Fitting an antibody to a Desulfurococcales metal-binding protein

A loop phenylalanine on this metal-binding protein from Desulfurococcales offers its ring to both chains of an antibody Fv. The rest of the site mixes helices and loops, with charged side chains among the nonpolar ones.

Target sequence: MTSRSIVSDDELKKALEEKQAQKTSPDEKQKWVTRMIRSAKHHHKICPYFDKKTGMCFLALGAKCDRDGKFENCPVFKDFLERKYEEYKSKGMPLPVDFADITIGF

Starting design: VH: QVQLQQSGPRLVRPSQTLSLTCAISGDSVDSFVILWSWIRQSPSRGLEWLGRTVYLTRWRDDYAVSVKSRITVNPDTSRNQFTLQLNSVTPEDTALYYCARADFVAGSGEELFDYWGQGTLVTVSS VL: QSALTQPASVSGSPGQSITISCTGTSSDVLDDDSVSWYQQHPDKAPKVLLYEVSKRPSGVSSRFSGSKSGNTASLTISGLQAEDQADYHCSSKVDILVTVFGGGTKLTVL

Predicted complex (target, then binder):
């Protein structure tokens, strides 16, 4: 009796699928976040979650904004977008292509 | 899609605690910066926002000044629900109670209540 | 007493236009665009009609329009229909994380 050591097509497919599942890439998330920031700048001149009257941030639940409403490099705004990305991915929902599509859910 | 189902007693005696539950389907109670709110309605006061719980990096609660000393809103991630507890009720707390989901409107910053429970009429009477 | 004042009732005939007002009771109320309107039919929960003064969610008829001048927001319903008979509530942000509702307006369609 001869025995052969062969990697089956099923084993290869499974390994590739597992590697693909692990490739929720930070690079993909950061590209999407950058697109959302760029499209948000098209719609808003000042941070859409900045309260001009009080200087506070809605996303930080009333903490003062120390950027005077500038959101391009704001860690709070970026963190919001990163968490939205994870929410869309975990719910199996398609990612919006424009920031305006993530602000109202109805 | 998102549905809010309320439960709880409809008759409460003065000085006791009113407890209501709002069960969520089609969303998660720990969804990022979604405002899980309680609002009541009476002929004399109309719609009255009572309070909310919200998850950011941790749970935060906000309550209307009028009830702040008596109210608690609690999330329950294991059952995907949130509750209202209003202590020391009086007949003035008789109202139709709603749970509601709100999100912040980008730009204007208002809370927009886009999904509501079916309402629970609670009577506070001896 | 609410920080937002609405008329208790308004009425109109089918096909006409009506306007419901919502006025801030002080200069710090309704001084921005944080105005929402809700429609409430009998025995039903409110539903969003307008937000950010004049924006309509998907599915809301263009017969509903909104405007604001000074501390007064207005909801206008054109081409009035029988099913428009309902209560209408305005709401606004009066401080960060603080929302108030107006007292509500009952619309009767004659």
């Amino acid at each position: 009796m001869t025995s052969r050591s062969i990697v089956s097509d099923d084993e290869l497919k499974k390994a590739l699928e597992e590697k693909q599942a692990q490739k929720t890439s930070p690079d993909e998330k950061q590209k999407w976040v950058t697109r959302m920031i760029r499209s948000a700048k098209h719609h808003h001149k000042i941070c859409p979650y900045f309260d001009k009257k009080t200087g506070m941030c809605f996303l930080a639940l009333g903490a003062k904004c120390d950027r005077d409403g500038k959101f391009e490099n704001c860690p709070v705004f970026k963190d919001f977008l990163e968490r939205k990305y994870e929410e869309y991915k975990s719910k199996g929902m398609p990612l919006p292509v424009d920031f305006a599509d993530i602000t109202i859910g109805f | 899609q998102v549905q809010l189902q309320q439960s709880g007693p409809r008759l409460v005696r003065p000085s006791q605690t009113l407890s209501l539950t709002c069960a969520i389907s089609g969303d998660s109670v720990d969804s990022f910066v979604i405002l899980w709110s309680w609002i009541r309605q009476s002929p004399s006061r109309g719609l009255e926002w009572l309070g909310r719980t919200v998850y950011l990096t941790r749970w935060r609660d906000d309550y209307a000044v009028s009830v702040k000393s008596r109210i608690t809103v609690n999330p329950d991630t294991s059952r995907n629900q949130f509750t209202l507890q209003l202590n020391s009720v009086t007949p003035e707390d008789t109202a139709l109670y709603y749970c509601a989901r709100a999100d912040f409107v980008a730009g204007s910053g208002e809370e927009l209540f886009d999904y509501w429970g079916q309402g629970t009429l609670v009577t506070v009477s001896s | 007493q609410s920080a937002l004042t609405q008329p208790a009732s308004v009425s109109g005939s089918p096909g006409q236009s009506i306007t419901i007002s919502c006025t801030g009771t002080s200069s710090d109320v309704l001084d921005d665009d944080s105005v929402s309107w809700y429609q409430q039919h009998p025995d039903k929960a409110p539903k969003v009609l307008l937000y950010e003064v004049s924006k309509r969610p998907s599915g809301v008829s263009s017969r509903f329009s909104g405007s604001k001048s000074g501390n007064t927001a207005s909801l206008t319903i054109s081409g009035l229909q029988a099913e428009d008979q309902a209560d209408y509530h305005c709401s606004s942000k009066v401080d960060i994380l603080v929302t108030v509702f107006g007292g509500g307006t009952k619309l009767t369609v004659l």

All structures here are computer models, and the binding effects are predicted from them rather than measured. Binder residues carry HC for heavy chain or LC for light chain, numbered sequentially along each, and residues without a prefix belong to the target. Each trial makes one replacement in the incumbent, the best design so far.

1. Problem: How does LC K93Y affect affinity? Solution: Predicted affinity drops sharply. In the incumbent, this CDR-L3 lysine forms a salt bridge with D51 and rests against F58. With tyrosine, the model cannot place the binder reliably. Losing the positive charge opposite D51 is a plausible cause, though the bulky ring may also fit poorly. Lysine stays.

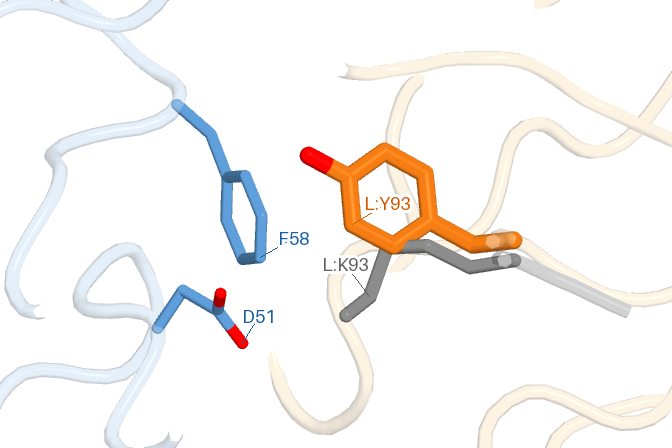
LC K93Y laid onto the earlier design's pose, with the old side chain gray, the new one orange and target residues D51 and F58 blue. Only one of the repeated predictions is pictured each time, with dashes for its possible hydrogen bonds; the text counts only contacts that most of the models share.

2. Problem: What is the expected outcome of LC I96D? Solution: Binding is likely much impaired. This CDR-L3 isoleucine lies against M56 and F58, both nonpolar. The aspartate variant yields no dependable complex, probably because a carboxylate gives up that packing and is costly to bury. Isoleucine is kept.

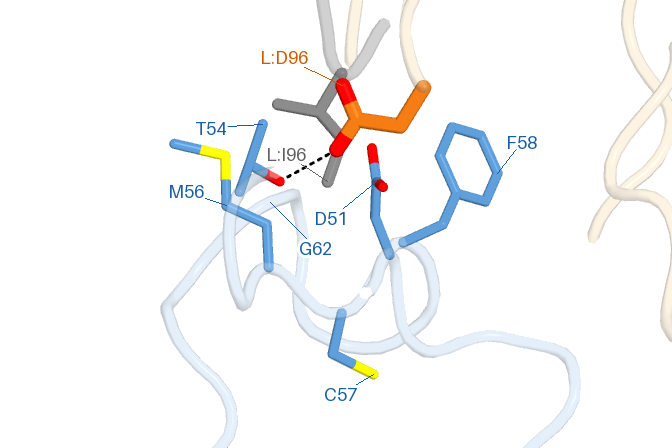
LC I96D, shown with target residues including D51, M56 and F58.

3. Problem: Does HC F32W reduce the binder's hold on the target? Solution: Yes, the modelled hold is greatly reduced. The CDR-H1 phenylalanine sits against F80 and R83 on a target helix. Tryptophan is also aromatic, but its larger ring system may not fit there. The variant's placement is too uncertain to confirm a clash, and the incumbent stands.

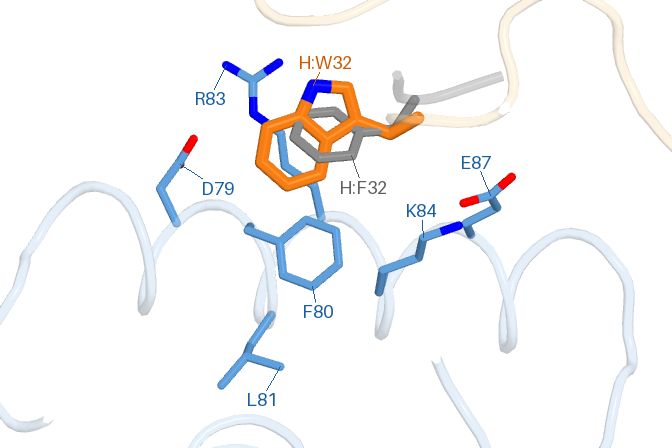
HC F32W beside target residues F80, R83, K84 and E87.

4. Problem: Is LC L97G bad news for binding? Solution: No, the prediction is neither good nor bad. Removing this CDR-L3 side chain gives up packing with L61 and leaves a glancing touch on F58. Elsewhere, HC F32 gains backbone hydrogen bonds to K84 and E87, HC V33 meets F58, and HC D27 no longer sits near the like-charged E87. However, HC L56 loses its packing with A60, as does LC K93 with F58. These shifts may cancel out. Leucine remains.

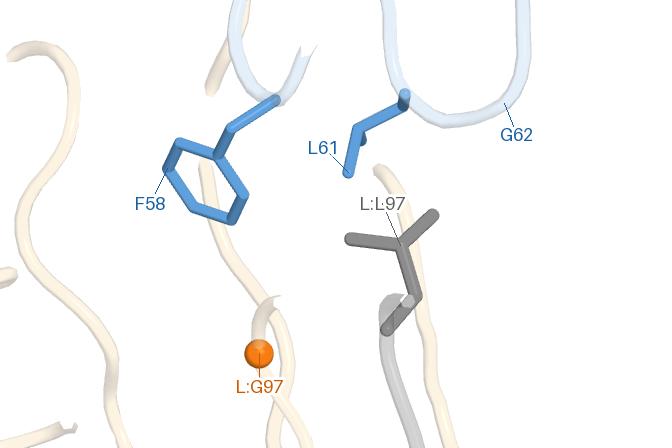
LC L97G with target residues F58, L61 and G62.

5. Problem: Does HC A106S give better affinity than the incumbent has? Solution: No, computed affinity is far poorer. This CDR-H3 alanine nestles among P48, Y49, F99 and T103. Serine adds only a hydroxyl, yet no convincing bound arrangement emerges. The largely nonpolar pocket may offer that group neither room nor a hydrogen-bond partner. Alanine stays.

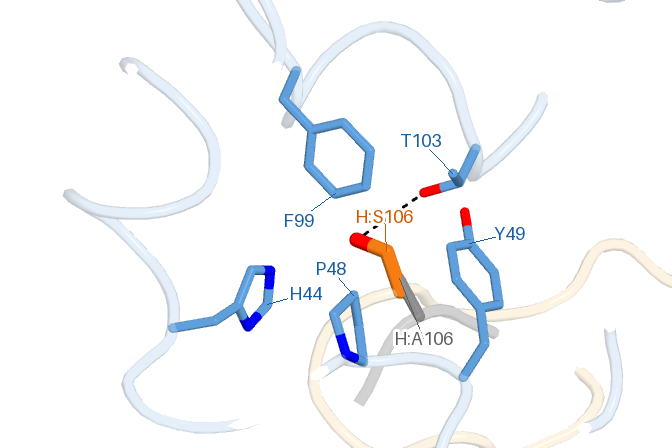
HC A106S among target residues H44, P48, Y49, F99 and T103.

6. Problem: Would HC V105Y count as an affinity-maturing replacement? Solution: No, it erodes predicted affinity. The CDR-H3 valine only grazes P48 and I104, and the tyrosine variant has no trustworthy placement, so the contacts do not explain the loss. A large ring might disturb the loop's shape. Valine is retained.

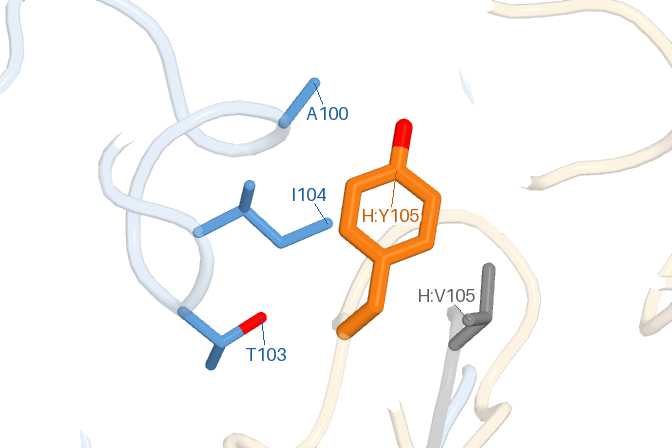
HC V105Y near target residues A100, T103 and I104.

7. Problem: What does HC G109I do to affinity? Solution: Modelled affinity decreases steeply. This CDR-H3 glycine just brushes F58, and with isoleucine the binding geometry becomes uncertain. Glycine fits tight spaces and permits backbone angles that other residues resist, so a branched side chain could cause trouble either way. The incumbent holds.

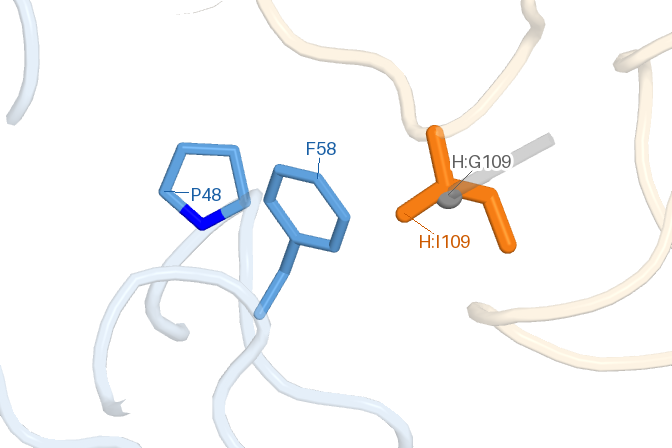
HC G109I with target residues P48 and F58.

8. Problem: How should HC G109M compare with the incumbent? Solution: Binding is expected to be severely impaired. Methionine is unbranched and more flexible than isoleucine, but glycine's light touch on F58 again gives way to an unresolved complex. Branching alone therefore seems not to be the difficulty. Glycine stays.

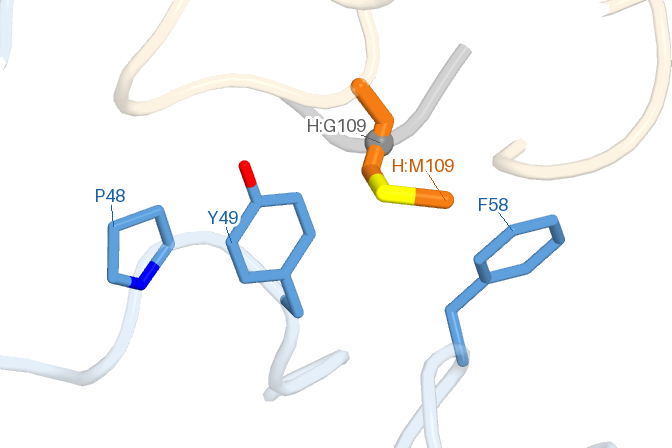
HC G109M alongside target residues P48, Y49 and F58.

9. Problem: Does HC G109S loosen the binder's grip? Solution: Yes, the predicted grip is much weaker. Even small, polar serine beside F58 leaves the model without a reliable fit. Since three different side chains fare so badly, the position probably needs glycine's backbone freedom or its minimal size. Glycine is kept.

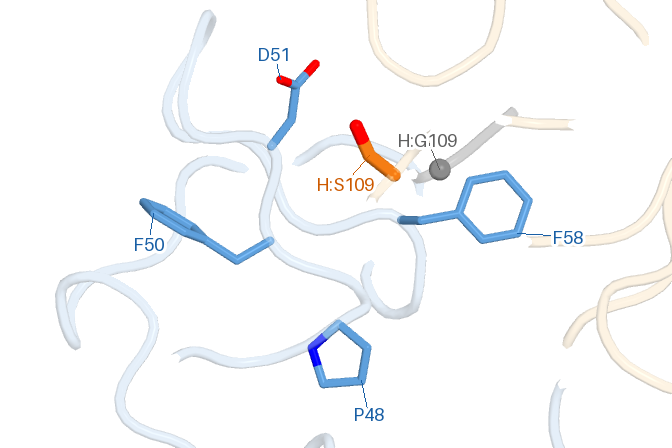
HC G109S near target residues P48, F50, D51 and F58.

10. Problem: Is HC G107L bad news for the binder? Solution: Yes, it is bad news for computed binding. This CDR-H3 glycine hydrogen-bonds to P48, backbone to backbone, which requires a close approach. Leucine may obstruct that approach or bend the loop, although the variant is too poorly defined to tell. The incumbent is unchanged.

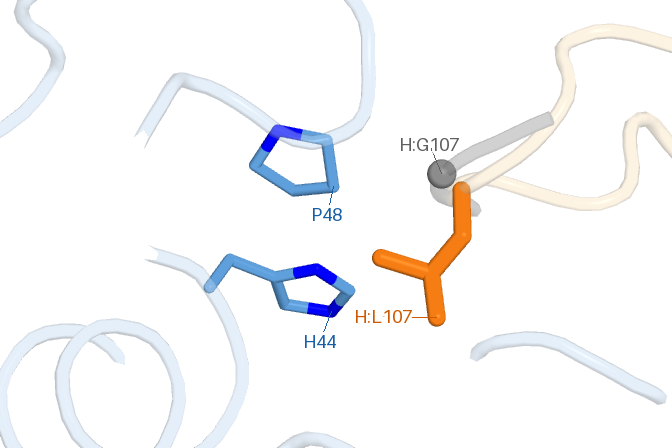
HC G107L laid onto the earlier design's pose, with target residues H44 and P48.

11. Problem: Does HC R60I improve on the incumbent's affinity? Solution: Yes, predicted affinity is better. Both side chains at this CDR-H2 position lie against L61, a natural partner for nonpolar isoleucine. Farther away, HC F32 gains backbone hydrogen bonds to K84 and E87, HC V33 meets F80, and the like-charge pairing of HC D27 with E87 disappears. Packing is lost between HC L56 and A60 and between LC K93 and F58. Similar shifts bring no benefit in trial 4, so they are at best a partial explanation. HC R60I is carried forward.

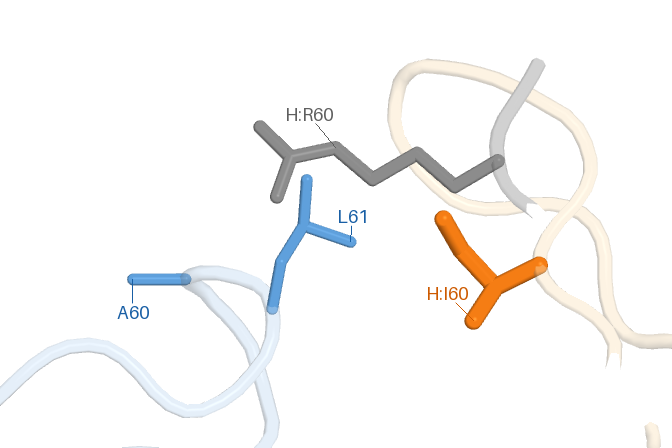
HC R60I beside target residues A60 and L61.

12. Problem: Would HC F32L be considered affinity-maturing? Solution: Yes, it matures affinity in the model. The incumbent's phenylalanine contacts F80, R83 and K84, with backbone hydrogen bonds to K84 and E87. Leucine keeps the packing with R83 and K84 and the bond to E87, while LC L97 settles against L61. Taken with the tryptophan result, this suggests that the helix suits a smaller nonpolar partner, even at the price of some contact. HC F32L joins HC R60I in the incumbent.

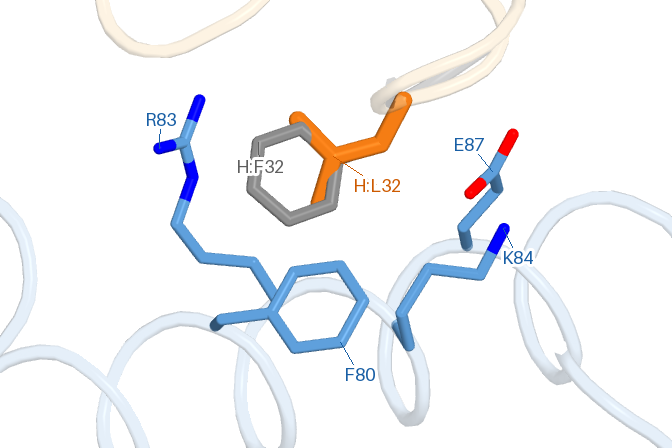
HC F32L, with the old binder laid onto the new pose beside target residues F80, R83, K84 and E87.

13. Problem: What is the effect of LC D95Q on affinity? Solution: Predicted affinity decreases. The CDR-L3 aspartate only skims T54, and glutamine finds no lasting partner on the target. LC L97 also loses its contact with L61. The aspartate may help position the loop, but its direct contact explains little. Aspartate stays.

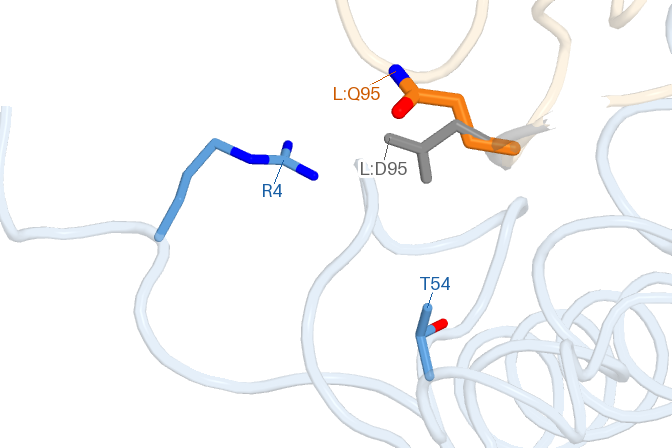
LC D95Q with target residues R4 and T54.

14. Problem: What is the expected outcome of HC I60R relative to the incumbent? Solution: Binding is likely improved. Arginine keeps isoleucine's packing against L61 and adds a hydrogen bond to that residue's backbone. HC R58 also reaches L61, while LC L97 lets go of it. This reverses trial 11, but now with HC L32 present, so the preferred residue appears to depend on how the rest of the binder sits. The replacement is accepted.

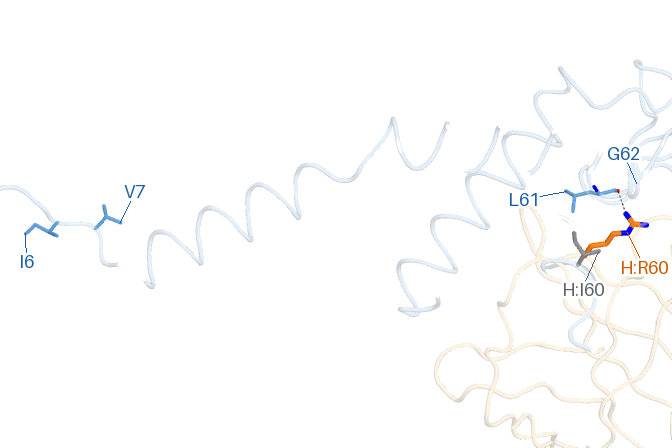
HC I60R with target residues I6, V7, L61 and G62.

The best design overall comes from trial 14. Because HC R60 is restored, it differs from the start only by HC F32L, yet its predicted binding is far better. The modelled interface is moderately confident.

Final design: VH: QVQLQQSGPRLVRPSQTLSLTCAISGDSVDSLVILWSWIRQSPSRGLEWLGRTVYLTRWRDDYAVSVKSRITVNPDTSRNQFTLQLNSVTPEDTALYYCARADFVAGSGEELFDYWGQGTLVTVSS VL: QSALTQPASVSGSPGQSITISCTGTSSDVLDDDSVSWYQQHPDKAPKVLLYEVSKRPSGVSSRFSGSKSGNTASLTISGLQAEDQADYHCSSKVDILVTVFGGGTKLTVL

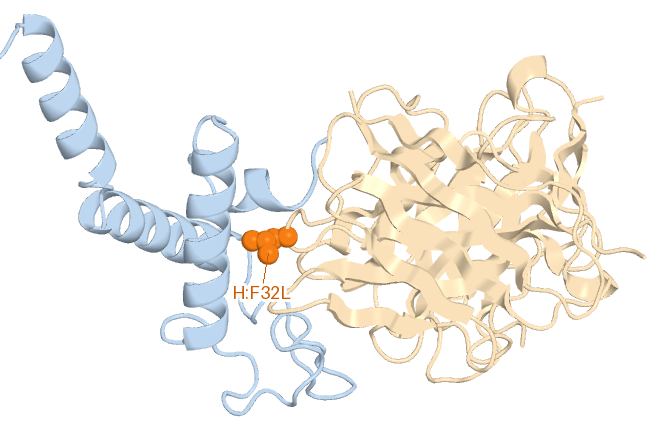
The whole final complex, with the target pale blue, the binder pale orange and the HC F32L side chain as orange spheres.

What does this target want from a binder? The predictions favor a CDR-H3 with small residues at close quarters: HC A106 among P48, F99 and T103, HC G107 bonded to the backbone of P48, and glycine at HC 109. Beside them, HC F104 supplies a ring for Y49 and F58, and HC V105 meets I104. Along the helix bearing R83, K84 and E87, leucine at HC 32 is favored over either aromatic tried. With that leucine present, arginine is preferred to isoleucine at HC 60, where it offers L61 both packing and a hydrogen bond.

On the light chain, the models favor positive LC K93 opposite D51, nonpolar LC I96 against M56, and aspartate over glutamine at LC 95. LC D31 pairs with K53, though no trial tests it, and LC L97 appears dispensable in the starting design. The predictions argue against extra bulk at HC 32, HC 105 or HC 107, a side chain at HC 109, a hydroxyl at HC 106, a negative charge at LC 96, and trading LC K93 for a neutral ring.